The starting design is a 118-residue nanobody, modelled against helices and loops on a MOSC domain-containing protein from Gammaproteobacteria. Every structure and every shift in binding described here is computed, and none has been confirmed by measurement.

Target sequence: MYVSRLFVHPVKSLGGVSVESYIVDRFGPQWDRRWMVVDEQGKFITQRQLAAMALIKAKMVQDNVQLTAASGEALEFSAADFNAGEDVTVQVWRDQCVAKLGPAHVHAWLSRVLGRPCRLVFMHDACKRSVDESYSGPGHTVSFADGFPLLLTQQASLDVLNGYMSINVGMERFRPNLVVDGGLAWEEDQWRKLRIGSMLFDVVKPCSRCAIPTIDPGDASKQPEVFKTLKQYRSQAGEVYFGQNLVARGGGRLFVGDQVEVLE

Starting nanobody: QVQLVESGGGLVQAGGSLRLSCVVSGSTISNKYLGWYRQAPGKQRELVAAIDPGDVTSYVDSVKGRFTISKDNAKKTVYLQMNSLKPEDTADYFCNLMNFADPGANVWGQGTQVTVSS

Structure prediction before any mutation:
């Protein structure tokens, strides 16, 4: 088994980027969900409110984030552009944390592209947002991601899901940080500890899914067959599952092509 | 209470065949994730073959074309047909009823030993 793809999603709810490698730090993959779009009251904005969010694509250029709107218009920024920003209290799900407000031109770009007043915030390194210790034990942190710093998916499992549907969907629908290939379908449901390249990971919780995978990232159209099929085959105890949440045991670097070894 | 009981293991010469059976009591199997695992001495338990609720089967590369997983829903029995056996297939073989929401709630059989002599 090996890592076939690595993804970073710099801005929560915006497009992800496929990369050849990334550093894993205490928040997860470097820059992953370190930025979040909020309203003027600091509350996060979801794709359900603004379907156009799915159409904004991201790239990493060294340590800079480049966003590209559907029109082709681009914006570039880095974490350093937020260092002098005002501290603001923001809300992500039921959590509140202090974040750095971005420059005015970034807010203007996003508000124009999304058609609504909104702002961009950055989770500074001093921020503490803890992973639920009942799953990971103490000492793990997370960015603006939903609850865990890394999401693993397996290609064989997606291939089986696509075989049940009249359409084929890409792994981007599931917004993983790493994709494993060369395994057996659904094998990841049983994994507890992994070596990936030089790094060790705990598999701490199956990833519960909502209807987000039904949204086509190319045109923002809805394809309800995707979630209906997941609900049919991947439901247990009232939840629907695809992928596995991880925490890293220390920092390091991952590469596409890294070997994956199941230790437990 | 759900229980799994494996049978059909034994000693066989290289190139031979065995059919493992796993009888499931206390549950239906028609809509379940079921697998055969094996564990050689000093090694981790590994998934060998699986069958999902849609009857899609999967196999580890080392057994593809030699092993076949199947089931009989009426008999609540899962099978592993093992052909062209190799000494490397020597292991304890375990049947598993998978819980993908909580691996700690998986149900395992006690295992059946397969020994392949060279």

Residues are numbered sequentially along each chain, without an antibody scheme. In the binder's CDR1 loop, Y33 rests on target W186. In CDR2, D52 and the backbone of G54 hydrogen-bond to target Y164, V56 lies against V160 and Y164, and S58 meets L184. In CDR3, F100 sits among target D189, R234, Q236 and Y241, with A101 alongside, while N99 and N106 hydrogen-bond to target Q236 and Q190, respectively. From the framework, L47 covers target L184 and E187, and Q44 bonds to the backbone of target L263.

The first mutant changes Y to F at position 33, D to S at 52 and F to L at 100. It should bind far less tightly than the start. No reliable pose emerges, so contacts cannot say which change is responsible. Chemically, the binder gives up a tyrosine hydroxyl, a carboxylate and an aromatic ring at once.

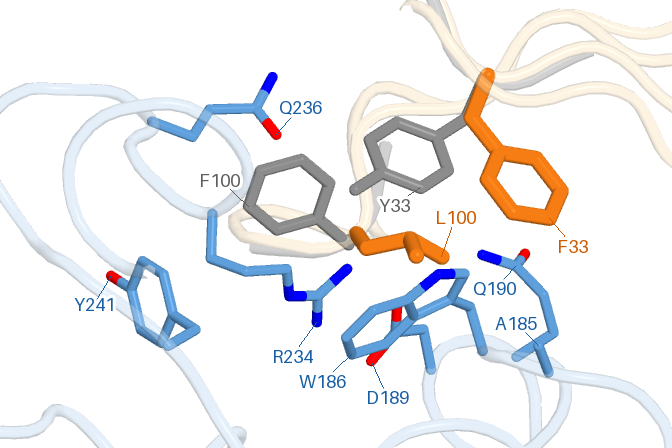
F to L at 100 and Y to F at 33, overlaid on the earlier pose, with old side chains gray, new ones orange and target residues, including W186, R234 and Y241, blue. Dashes in these pictures mark polar contacts in a single prediction; the text counts only contacts that most of the models share.

Next come D to G at position 55, V to A at 56 and F to I at 100. Predicted binding moves upward. The smaller A56 still touches target V160 and now offers Y164 a backbone hydrogen bond, as binder G54 loses its own. Binder D52 settles against that tyrosine, while position 55 stays peripheral. I100 keeps target R234, Y241 and the backbone bond to Q236, but leaves D189. CDR2 may be seated better, though no single change can take the credit. All three carry forward as the running best.

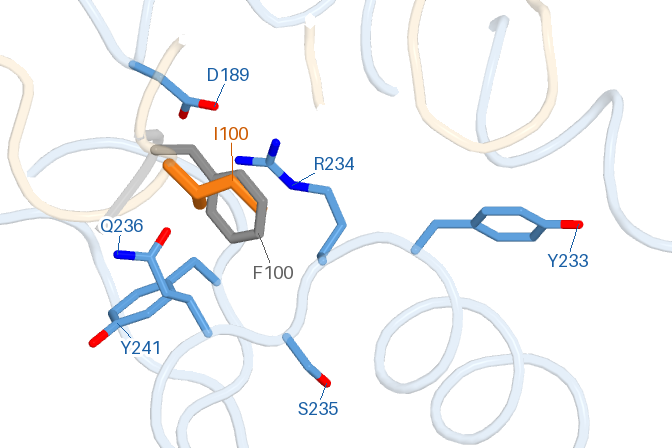
F to I at 100, beside target D189, R234, Q236 and Y241.

With D to N at position 52 and S to Y at 58, computed affinity falls steeply. D52 had hydrogen-bonded to target Y164 and W186, and S58 had rested on L184, but the mutant cannot be placed with confidence. A neutral amide may accept those bonds less well than a carboxylate, or the tyrosine may be too bulky.

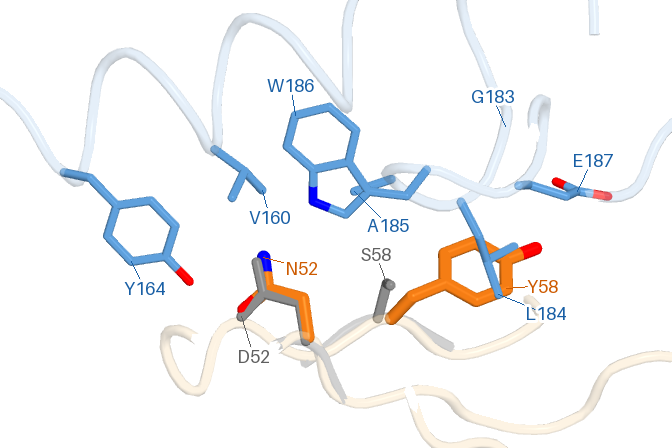
D to N at 52 and S to Y at 58, overlaid on the earlier pose near target Y164, L184 and W186.

Changing Y to E at position 59, P to M at 103 and N to P at 106 registers a large predicted loss. Position 59 still only grazes target L184. M103 leaves target Q190 for R192, V204 and P206, and proline at 106 lacks the amide that bonded to Q190. Binder D52 also loses target W186. Letting go of Q190 is one plausible cost.

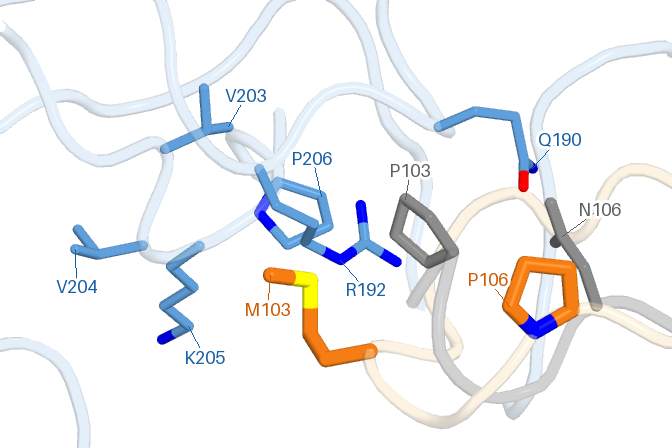
P to M at 103 and N to P at 106 near target Q190, R192 and P206, with the old binder overlaid on the new pose.

The binder bearing only D to E at position 52 is modelled to engage the target far less tightly than the running best does. Glutamate keeps the charge and the bonds to target Y164 and W186. Yet despite new contacts elsewhere, binder A56 and S58 lose target V160 and L184. The extra methylene probably nudges CDR2 out of place.

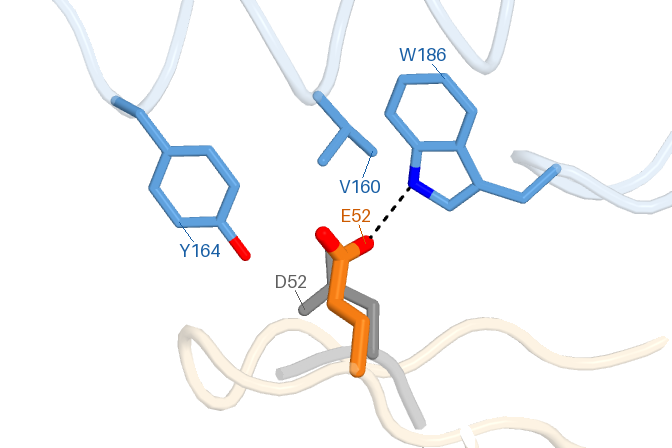
D to E at 52, with target V160, Y164 and W186.

The mutant with G to R at position 104 should bind more tightly than the running best. Glycine only brushed target R192, and arginine finds no lasting partner. Nearby, binder I100 gains target D189 and A101 gains Q236, while two hydrogen bonds to Q236 disappear. The contacts do not clearly explain the gain, although replacing a flexible glycine may restrain the loop. R104 is kept.

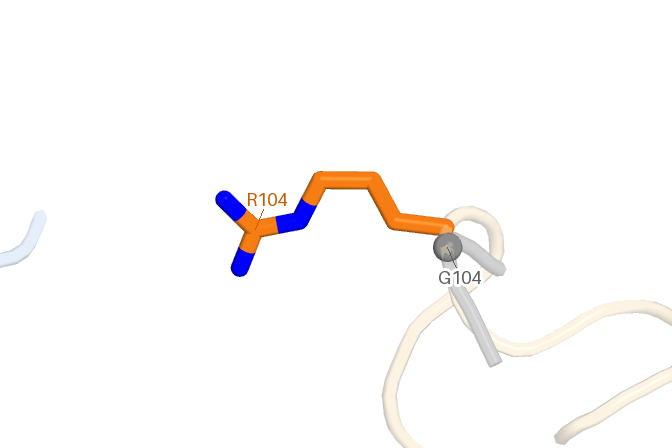
G to R at 104, with no target residue near enough to draw.

For Y to D at position 33, S to N at 58 and Y to F at 59, the predicted direction is sharply downward. Y33 had been lying on target W186 and hydrogen-bonding to R234 and the backbone of Y233. The short aspartate scarcely reaches R234, despite their opposite charges. Positions 58 and 59 meet target L184 much as before, making the missing tyrosine the likeliest cause.

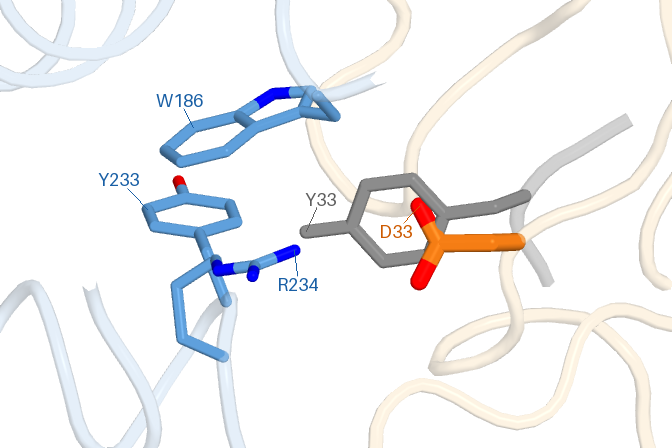
Y to D at 33, with target W186, Y233 and R234.

When the changes are S to T at position 58, Y to H at 59 and I to D at 100, expected affinity plunges. There is no dependable pose to inspect. I100 had touched target D189, R234, Q236 and Y241, so aspartate plausibly sacrifices nonpolar packing while bringing a negative charge close to D189.

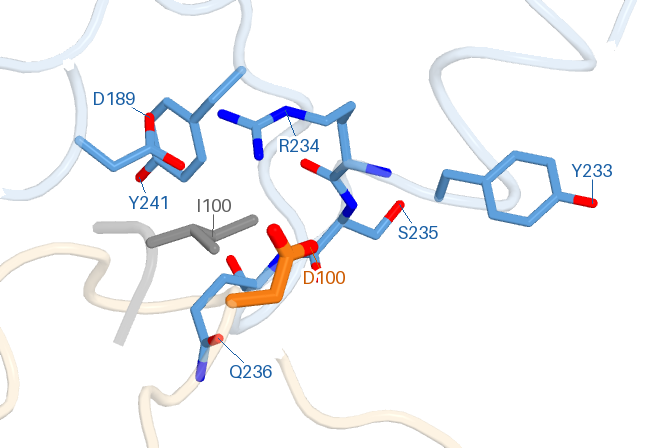
I to D at 100, overlaid on the earlier pose near target D189, R234, Q236 and Y241.

G to A at position 54 comes back with lower predicted affinity. The new methyl presses on target Y164 and Y233, which glycine only skimmed. However, binder D52 loses its bond to target W186 and its packing on Y164, and A56 leaves target V160. The added contact seems to come at its neighbours' expense.

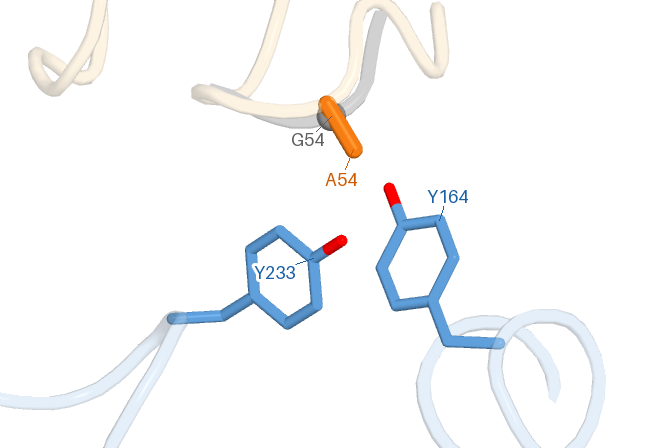
G to A at 54, beside target Y164 and Y233.

A binder carrying I to V at position 100 is expected to hold the target less tightly than the running best does. Valine retains target Y241 but loses D189, R234 and Q236. Both side chains are branched and nonpolar, which suggests that reach matters here.

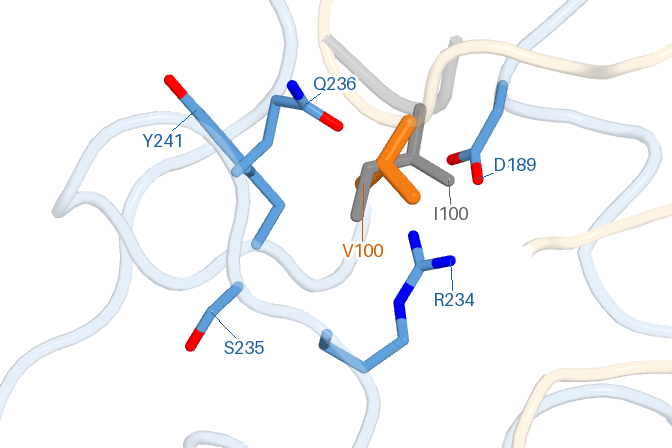
I to V at 100, with target D189, R234, Q236 and Y241.

The mutant with G to L at position 54 should bind less tightly than the running best. Like alanine, leucine adds contact with target Y164 and Y233 while binder D52 loses its bond to W186. Binder A56 and S58 also come off target V160 and L184. Apparently CDR2 fits best with no side chain here.

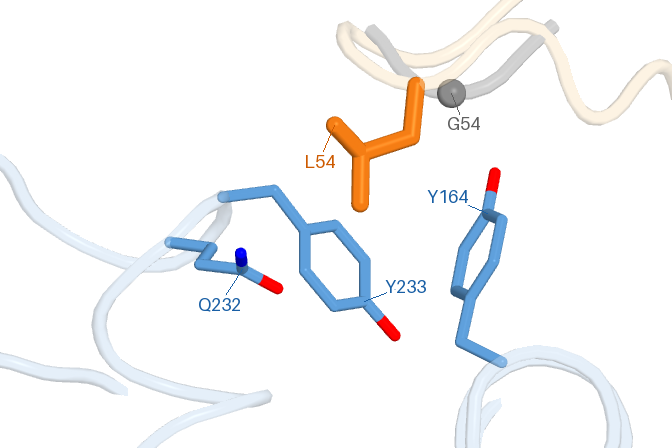
G to L at 54, beside target Y164, Q232 and Y233.

Pairing S to N at position 58 with N to K at 99 sends predicted binding downward. N58 keeps target L184 and adds A185, and K99 preserves the backbone bond to target Q190. Binder I100 gains a backbone bond to target Q236 but loses D189, and A101 slips off Q236. These mixed shifts do not identify a culprit.

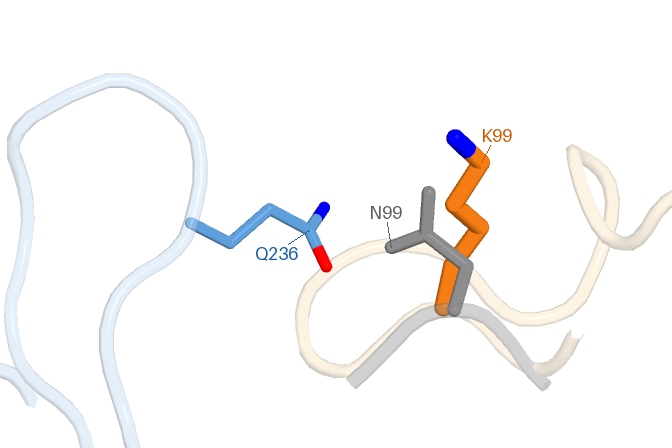
N to K at 99, beside target Q236.

With P to L at position 103, modelled affinity drops. Leucine touches target Q190 and R192 as proline did, though binder I100 loses target D189. The contacts explain little, but proline's rigid ring may help shape CDR3, which would also fit the earlier methionine mutant.

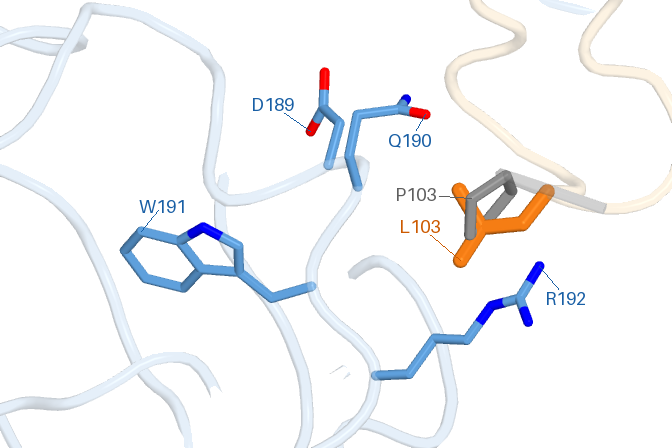
P to L at 103, with target D189, Q190 and R192.

A to V at position 101 together with A to R at 105 registers a predicted gain. Valine keeps target Q236 and Y241 and extends to P206, a suitable nonpolar partner. R105 only brushes target Q236, where alanine had no steady contact. Binder S58 and N99 gain hydrogen bonds to the target's A185 backbone and Q236, respectively, while I100 loses D189 and Y241. Either change could be responsible, and both are kept.

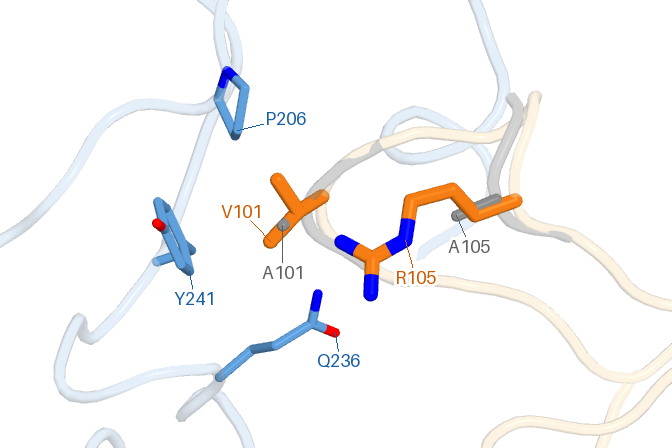
A to V at 101 and A to R at 105, with target P206, Q236 and Y241.

That mutant is the best design overall, predicted to bind far more tightly than the start, with a confidently modelled interface. It carries G55, A56, I100, V101, R104 and R105.

Final nanobody: QVQLVESGGGLVQAGGSLRLSCVVSGSTISNKYLGWYRQAPGKQRELVAAIDPGGATSYVDSVKGRFTISKDNAKKTVYLQMNSLKPEDTADYFCNLMNIVDPRRNVWGQGTQVTVSS

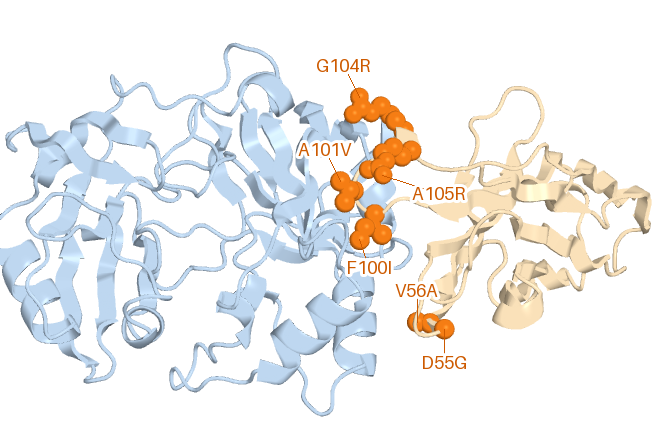
The whole final complex, with the target pale blue, the binder pale orange and side chains that differ from the start as orange spheres.

Around target Y164 and W186, the predictions favor a binder with tyrosine at 33, for ring packing and hydrogen bonds, and a short carboxylate at 52. They favor small residues nearby: glycine at 54 and, on evidence from combined changes only, glycine at 55, alanine at 56 and serine at 58.

In CDR3, they favor isoleucine at 100 against target R234 and Q236, valine at 101 toward P206 and Y241, and proline at 103 and asparagine at 106 against Q190. Arginines at 104 and 105 accompany predicted gains without forming salt bridges, and R104 even ends up near the like charge of target R192.

The changes to avoid are lengthening 52, adding a side chain at 54, shortening isoleucine 100, replacing proline 103 and, less certainly, putting an acid at 33 or 100. On this surface, a new contact is worth judging by what it does to the contacts around it.